Engineer: How does a nanobody grip a site where greasy side chains sit right beside acidic ones? The target is a bacterial hydrogenase formation chaperone of the HypC/HybG/HupF family.

Target sequence: MCLAIPGKIISFEHLKDSPLMAKVSFGGIVKSVCMDWLPDSQVGDYVMVHVGYAISKVDEDEAEETLRLVKEMENQLNNDLNNN

Starting nanobody: QVQLVESGGGSVQAGGSLRLSCAASGNTAFILTAGWFRQGPGKEREGVASISTRNGRTYYTDSVKGRFTISQDNAKNTIYLQMNSLKPEDTAMYFCAGSLIVLRSLGHEEFYAYWGRGTQVTVSS

Here is the predicted structure of the unmutated complex.
């Protein structure tokens, strides 16, 4: 399953002899993501995820503006439904 | 589900002009960046131009600056590429693409979730 928005790395899972995994937040939903392709990633980095793998880092300013706009669109939809 | 359909390609003499259109359908409100990519013979696909759909800010690769203009018509859910002063090196398959991310540069194909099938542009000397 391909996620449509960037996810923020919130923690790494330190399991011996396992693929490098991280908890990644997508607008408040947290999923475990394989980080083997981006081993230099750090907590707070934004990544694009495809089929359970982080495939690329997203620039922080681009990711934050994306998430801000998505939230504004969601809030506007909620307001429109409530006013109708 | 978004579908992108390009049109306006064709053959033209050097120095001529073409206008490409990209009609978007489906759930298009979340496309935050739209762009044009091209792939010439024997070359990798490259970013040409992009537009931020919410504020209209545009980006161009150096080889097309001053000659190509990307624009949008939100009422028609359509993105355009006006190509003036065409050169043989502009010959390529041109693809429209859409991203759910705000992008402020070209060349990151992996960030574009939706792609058209492409339209051929051929510029003869």
């Amino acid at each position: 399953m391909c996620l449509a928005i960037p996810g923020k790395i919130i923690s790494f899972e330190h399991l011996k002899d396992s693929p490098l995994m991280a908890k990644v937040s997508f607008g408040g939903i947290v999923k475990s993501v394989c980080m083997d392709w981006l081993p230099d990633s750090q907590v707070g980095d934004y990544v694009m995820v495809h089929v359970g793998y982080a495939i690329s880092k997203v620039d922080e300013d681009e990711a934050e503006e994306t998430l801000r706009l998505v939230k504004e669109m969601e809030n506007q939809l909620n307001n429109d439904l409530n006013n109708n | 589900q978004v579908q992108l359909v390009e049109s306006g390609g064709g053959s033209v003499q050097a120095g001529g002009s073409l206008r490409l259109s990209c009609a978007a359908s489906g759930n298009t409100a979340f496309i935050l960046t739209a762009g044009w990519f091209r792939q010439g013979p024997g070359k990798e696909r490259e970013g040409v131009a992009s537009i931020s759909t919410r504020n209209g800010r545009t980006y161009y690769t150096d080889s097309v600056k001053g000659r190509f203009t990307i624009s949008q018509d939100n009422a028609k859910n359509t993105i355009y590429l006006q190509m003036n002063s065409l050169k043989p090196e502009d010959t390529a398959m041109y693809f429209c693409a859409g991203s759910l991310i705000v992008l402020r540069s070209l060349g990151h194909e992996e960030f574009y979730a939706y792609w058209g099938r492409g339209t051929q542009v051929t510029v003869s000397s």

Analyst: It has to cover nonpolar surface without burying unpaired charges. At the start, CDR1 lies against a target helix, while CDR3 spans that helix and the neighbouring strands. Numbering is sequential along each chain, not an antibody scheme. All structures and binding changes here are computed, not measured.

Engineer: The starting design is our template until something outranks it. Trial 1 makes F30Y, L100I, R104Y and E110S. Binder F30 rests on target M73 and L100 on A4, while R104 hydrogen-bonds through its backbone to E62, and E110 bonds to S56.

Analyst: Predicted affinity decreases sharply, and no reliable binding pose emerges. Losing a positive charge beside the target's acids may contribute, but these mutations cannot be separated.

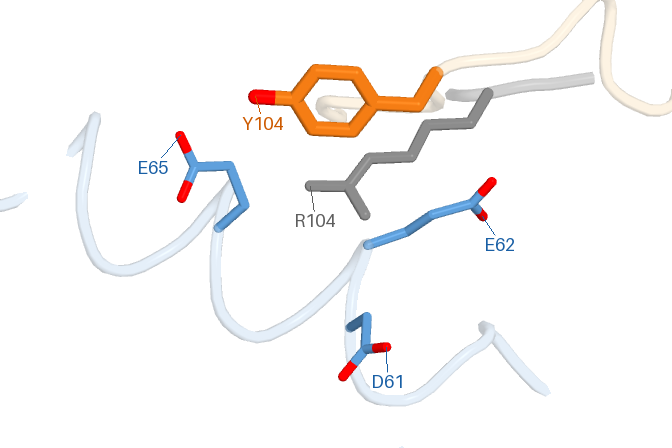
R104Y overlaid on the template's pose near target D61, E62 and E65, with the old side chain gray, the new one orange and target residues blue. These views use one predicted model apiece and draw its polar contacts as dashes; only those that persist from model to model count as bonds in the text.

Engineer: Trial 2 tries F30G, A34M and E110D. F30 covers target M73, A34 has no lasting contact, and E110 bonds to target S56.

Analyst: The set is predicted to weaken binding, and the pose is uncertain. Glycine leaves no side chain to cover the methionine, which is one plausible cause.

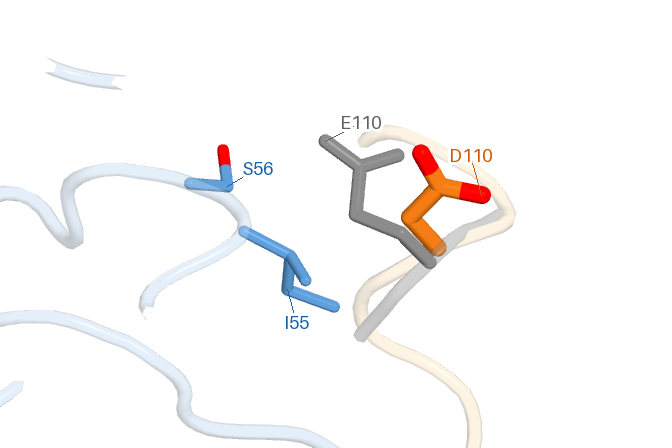
E110D overlaid on the template's pose, with target I55 and S56.

Engineer: Trial 3 combines A29L, L100I, R104S and F111S. A29 grazes target M73, L100 meets A4, R104 meets E62, and F111 lies against M48 and S56.

Analyst: It ranks much worse, with no trustworthy pose. The serines remove a positive charge and a large hydrophobic group, and either loss could matter.

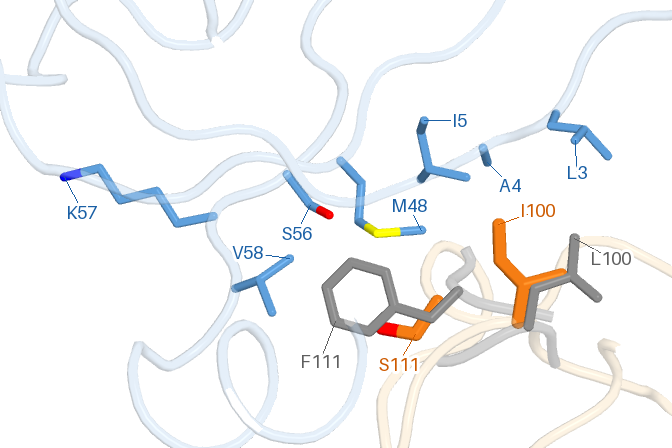
L100I and F111S, with target L3, A4, I5, M48 and S56 to V58.

Engineer: Trial 4 makes L32M, I101F, L103N and F111S. L32 touches target T66 and L69, and I101 nestles among P6, M48, V58 and T66. L103 brushes E62, and F111 covers M48 and S56.

Analyst: This is predicted to be very harmful, and the model cannot place the binder reliably. A rigid ring may fit poorly at 101, while serine again offers little to the target's methionine.

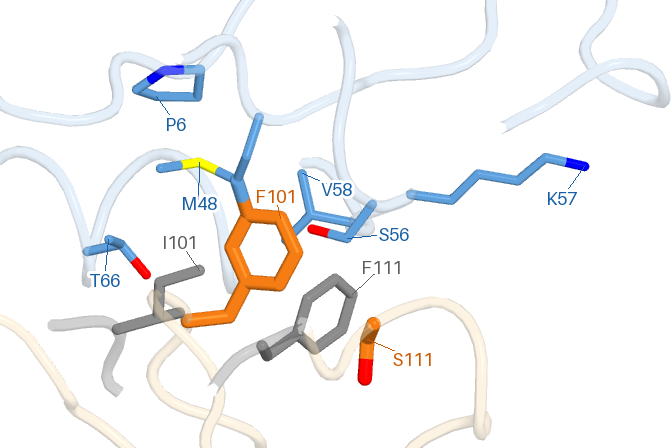
I101F and F111S, with target P6, M48, S56 to V58 and T66.

Engineer: Trial 5 brings F30Y, R104K, H108R and F111L. F30 sits on target M73, R104 on E62, and F111 on M48 and S56. H108 has no steady partner.

Analyst: Predicted affinity increases, making this the template. Y30 keeps target M73, K104 keeps the backbone bond to E62, L111 keeps M48, and R108 just reaches S56. Conserving ring, charge and hydrophobicity probably preserves the fit, though the contacts do not pinpoint the gain. F30Y evidently can be accommodated, despite trial 1.

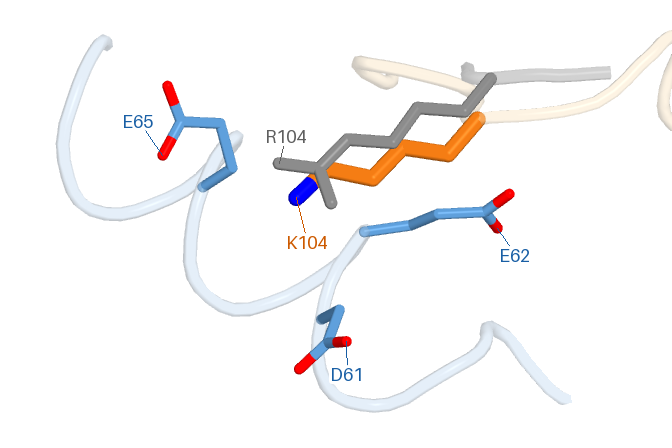
R104K, with target D61, E62 and E65.

Engineer: Trial 6 is I101R, K104E and S105Y. I101 contacts target P6, M48 and V58. K104 bonds to E62, which S105 only skims.

Analyst: It is expected to reduce affinity greatly, and the pose is unresolved. Arginine would put charge into a nonpolar patch, and glutamate would face other acids. Both look costly.

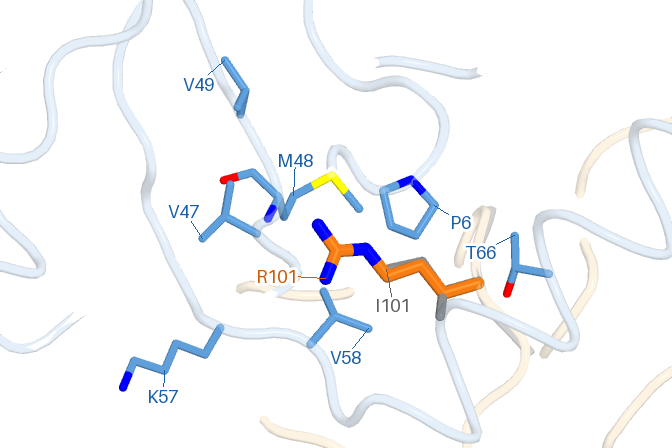
I101R overlaid on the template's pose, with target P6, V47 to V49, K57, V58 and T66.

Engineer: What about Y30H, S105G and L111E in trial 7? Y30 leans on target M73, S105 grazes E62, and L111 covers M48.

Analyst: The variant ranks far worse and has no dependable pose. Both methionines would get more polar partners, and stripping water from the glutamate could be especially expensive.

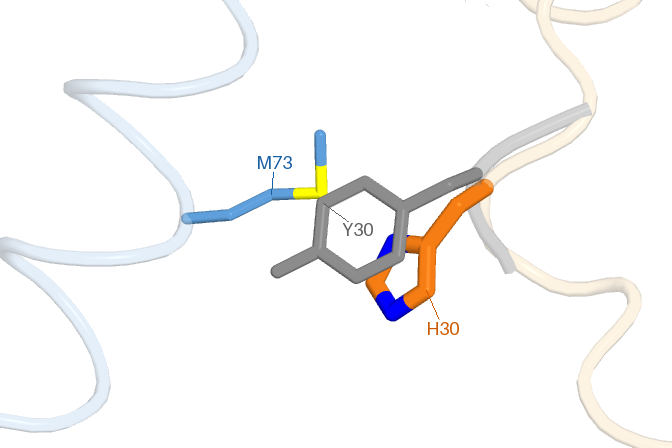
Y30H overlaid on the template's pose, with target M73.

Engineer: Trial 8 has Y30M, L103Y and R108T. Y30 contacts target M73, while L103 and R108 lightly touch E62 and S56, respectively.

Analyst: Binding is predicted to weaken substantially, with no clear placement. Position 30 may prefer a ring, but added bulk at 103 or lost charge at 108 could equally be responsible.

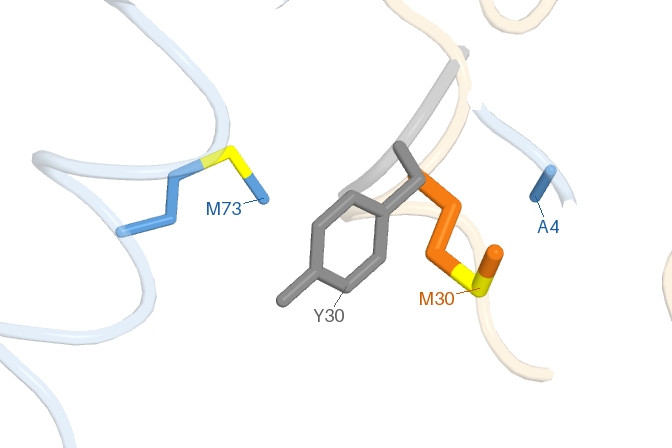
Y30M, with target A4 and M73.

Engineer: Trial 9 introduces L100Y, I101R, L111W and A113Y. L100 rests on target L3 and A4, I101 on P6, M48 and V58, and L111 on M48. A113 has no stable contact.

Analyst: Predicted affinity decreases steeply, and no convincing complex forms. Arginine at 101 is again a suspect, although the new rings might also crowd CDR3.

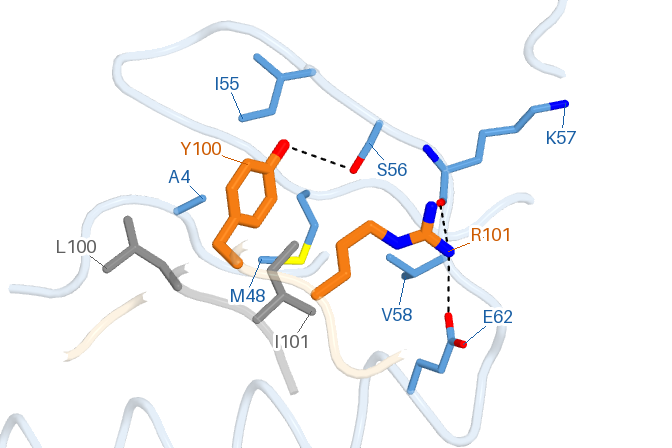
I101R and L100Y, with target A4, M48, I55 to V58 and E62.

Engineer: Trial 10 makes A29L, S52L and I101M. Neither A29 nor S52 steadily touches the target, while I101 meets its P6, M48 and V58.

Analyst: Together they are predicted to be helpful, and all carry into the new template. L29 reaches target M73, and M101 adds E62 and T66 to the earlier partners. A flexible, unbranched side chain may fill that space better. L52 makes no steady contact, and no mutation can claim the credit alone.

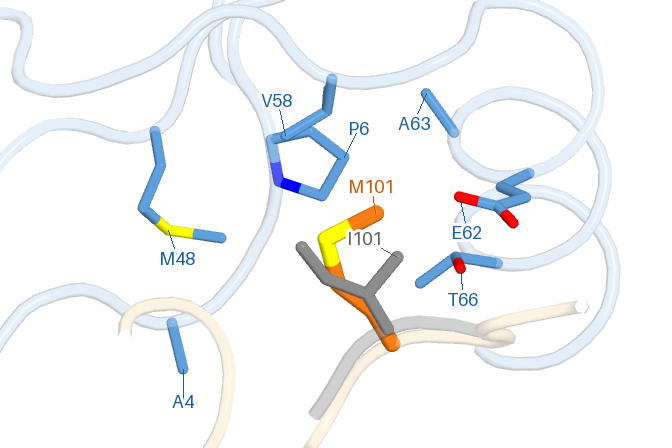
I101M, with target A4, P6, M48, V58, E62, A63 and T66.

Engineer: Trial 11 tests M101L, V102N, K104H and A113L. M101 fills that same patch, and V102 touches target E65 and bonds through its backbone to T66. K104 now forms salt bridges with target D61 and E65 besides holding E62. A113 has no regular partner.

Analyst: A large decrease in affinity is predicted, without a credible pose. Histidine is short and mostly neutral, so it probably cannot sustain those salt bridges. The neighbouring mutations may also disturb the loop.

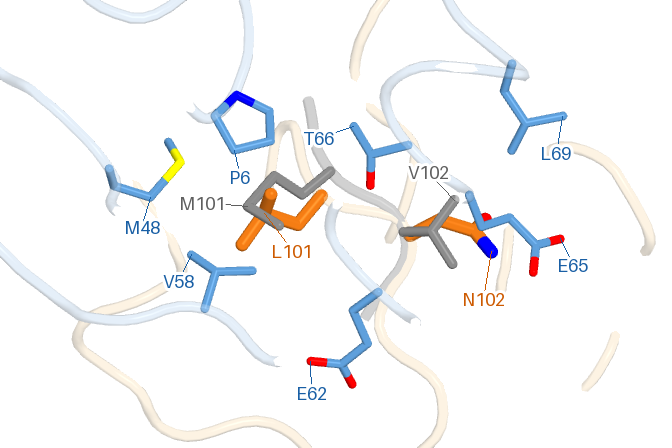
M101L and V102N, with target P6, M48, V58, E62, E65, T66 and L69.

Engineer: Trial 12 installs Y30W, L111W and Y114W. Y30 lies on target M73 and L111 on M48 and V58, while Y114 lacks a steady contact.

Analyst: It ranks worse. W30 adds target V70, W111 adds a hydrogen bond to S56, W114 reaches L3, and L100 gains V70. However, binder L29 loses M73, L32 loses T66 and L100 loses A4. The bulky rings seem to win contacts by displacing existing ones.

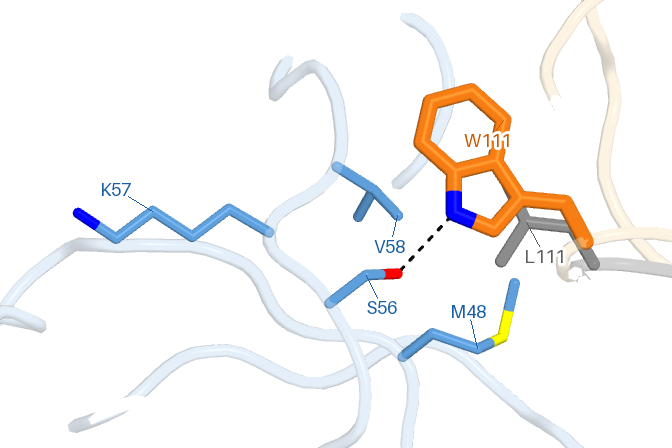
L111W, with target M48 and S56 to V58.

Engineer: Trial 13 is R54L, M101K and V102Q. R54, in CDR2, touches target M73. M101 sits in the patch around M48 and V58, and V102 meets E65 and T66.

Analyst: These are predicted to be severely harmful, leaving the pose in doubt. Lysine resembles methionine in shape, but its charge likely suits this patch poorly, as arginine's would.

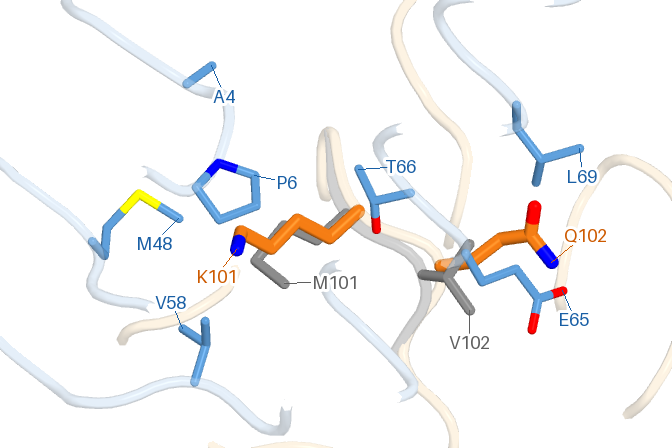
M101K and V102Q overlaid on the template's pose, with target A4, P6, M48, V58, E65, T66 and L69.

Engineer: Trial 14 makes L32F, R54Q and N55D. L32 contacts target T66 and L69, R54 contacts M73, and N55 has no consistent partner.

Analyst: The combination is predicted to be harmless but no improvement, so the template stays. F32 extends to target V70 and M73, Q54 meets L69, and binder R57 gains a salt bridge to E65. D55 also lies near that glutamate, so repulsion may offset the gains.

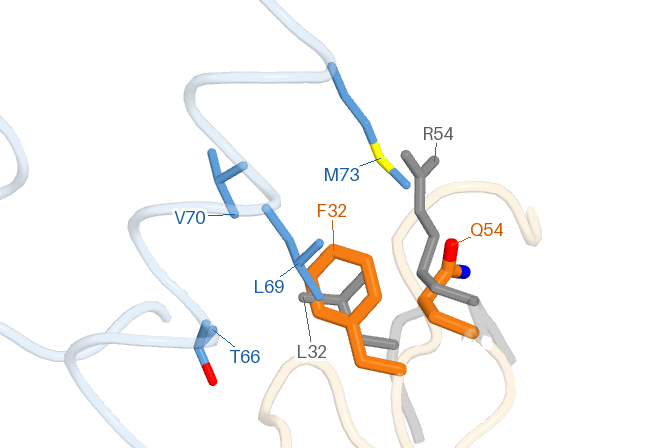
L32F and R54Q, with target T66, L69, V70 and M73.

Engineer: Trial 15 tries R54L, L103I and Y114M. R54 rests on target M73, L103 brushes E62, and Y114 makes no lasting contact.

Analyst: This is expected to reduce affinity. L54 meets target L69, I103 still only brushes E62, and M114 finds no partner, while binder L29 loses M73. Thinner coverage of that methionine may explain the drop.

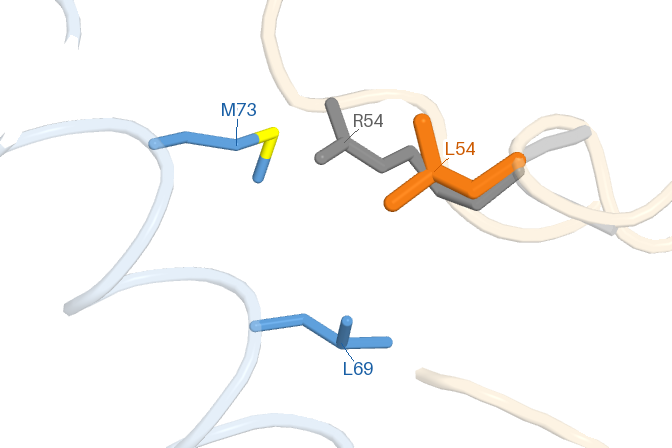
R54L, with target L69 and M73.

Engineer: Trial 16 combines L32F, E110D and A113V. L32 lies on target T66 and L69, E110 now only grazes S56, and A113 has no steady contact.

Analyst: It is predicted to strengthen binding and becomes the template. F32 spans target T66, L69, V70 and M73. Binder R54 gains L69 and M101 gains A63, although L100 loses A4 and L111 loses M48. D110 and V113 have no steady contacts, so the ring's broader coverage, here with R54 and N55 intact, is a plausible but unisolated cause.

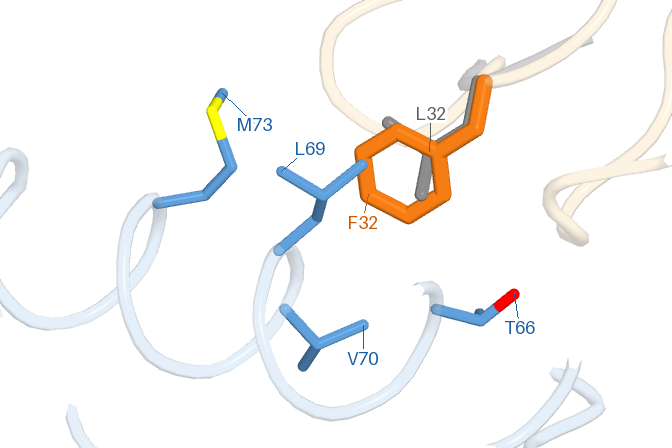
L32F, with target T66, L69, V70 and M73.

Engineer: Which design is best overall?

Analyst: That one, which ranks far better than the start and has a confidently predicted interface. It carries A29L, F30Y, L32F, S52L, I101M, R104K, H108R, E110D, F111L and A113V.

Final nanobody: QVQLVESGGGSVQAGGSLRLSCAASGNTLYIFTAGWFRQGPGKEREGVASILTRNGRTYYTDSVKGRFTISQDNAKNTIYLQMNSLKPEDTAMYFCAGSLMVLKSLGREDLYVYWGRGTQVTVSS

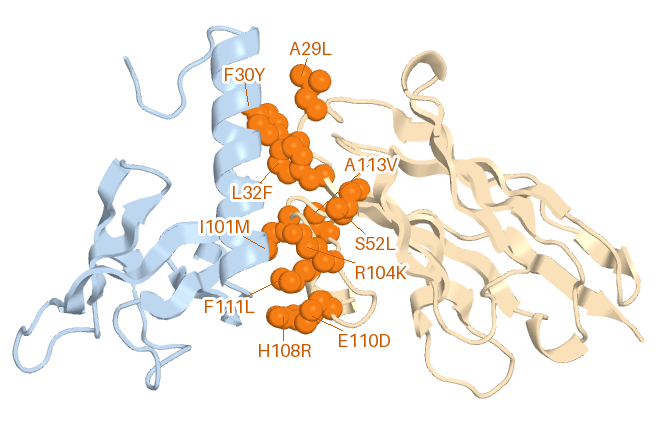
The whole final complex, with the target pale blue, the binder pale orange and side chains that differ from the start as orange spheres.

Engineer: So what does this target want from a binder?

Analyst: The predictions favor hydrophobic cover for its helix around L69, V70 and M73, supplied by binder L29 and the rings of Y30 and F32. In CDR3, they favor flexible, nonpolar M101 against target M48 and V58, flanked by leucines at 100 and 111 that meet target L3 and V58. Binder V102 and K104 hold the helix through backbone hydrogen bonds.

Positive charges suit the edges: binder K104 pairs with target D61 and E65, R54 pairs with E72, and R108 bonds to the backbone of K57.

The predictions disfavor charge at binder 101, polar residues at 111, losing the ring at 30 or the charge at 104, and piling on tryptophans. Since every trial mixes mutations, each preference remains an inference.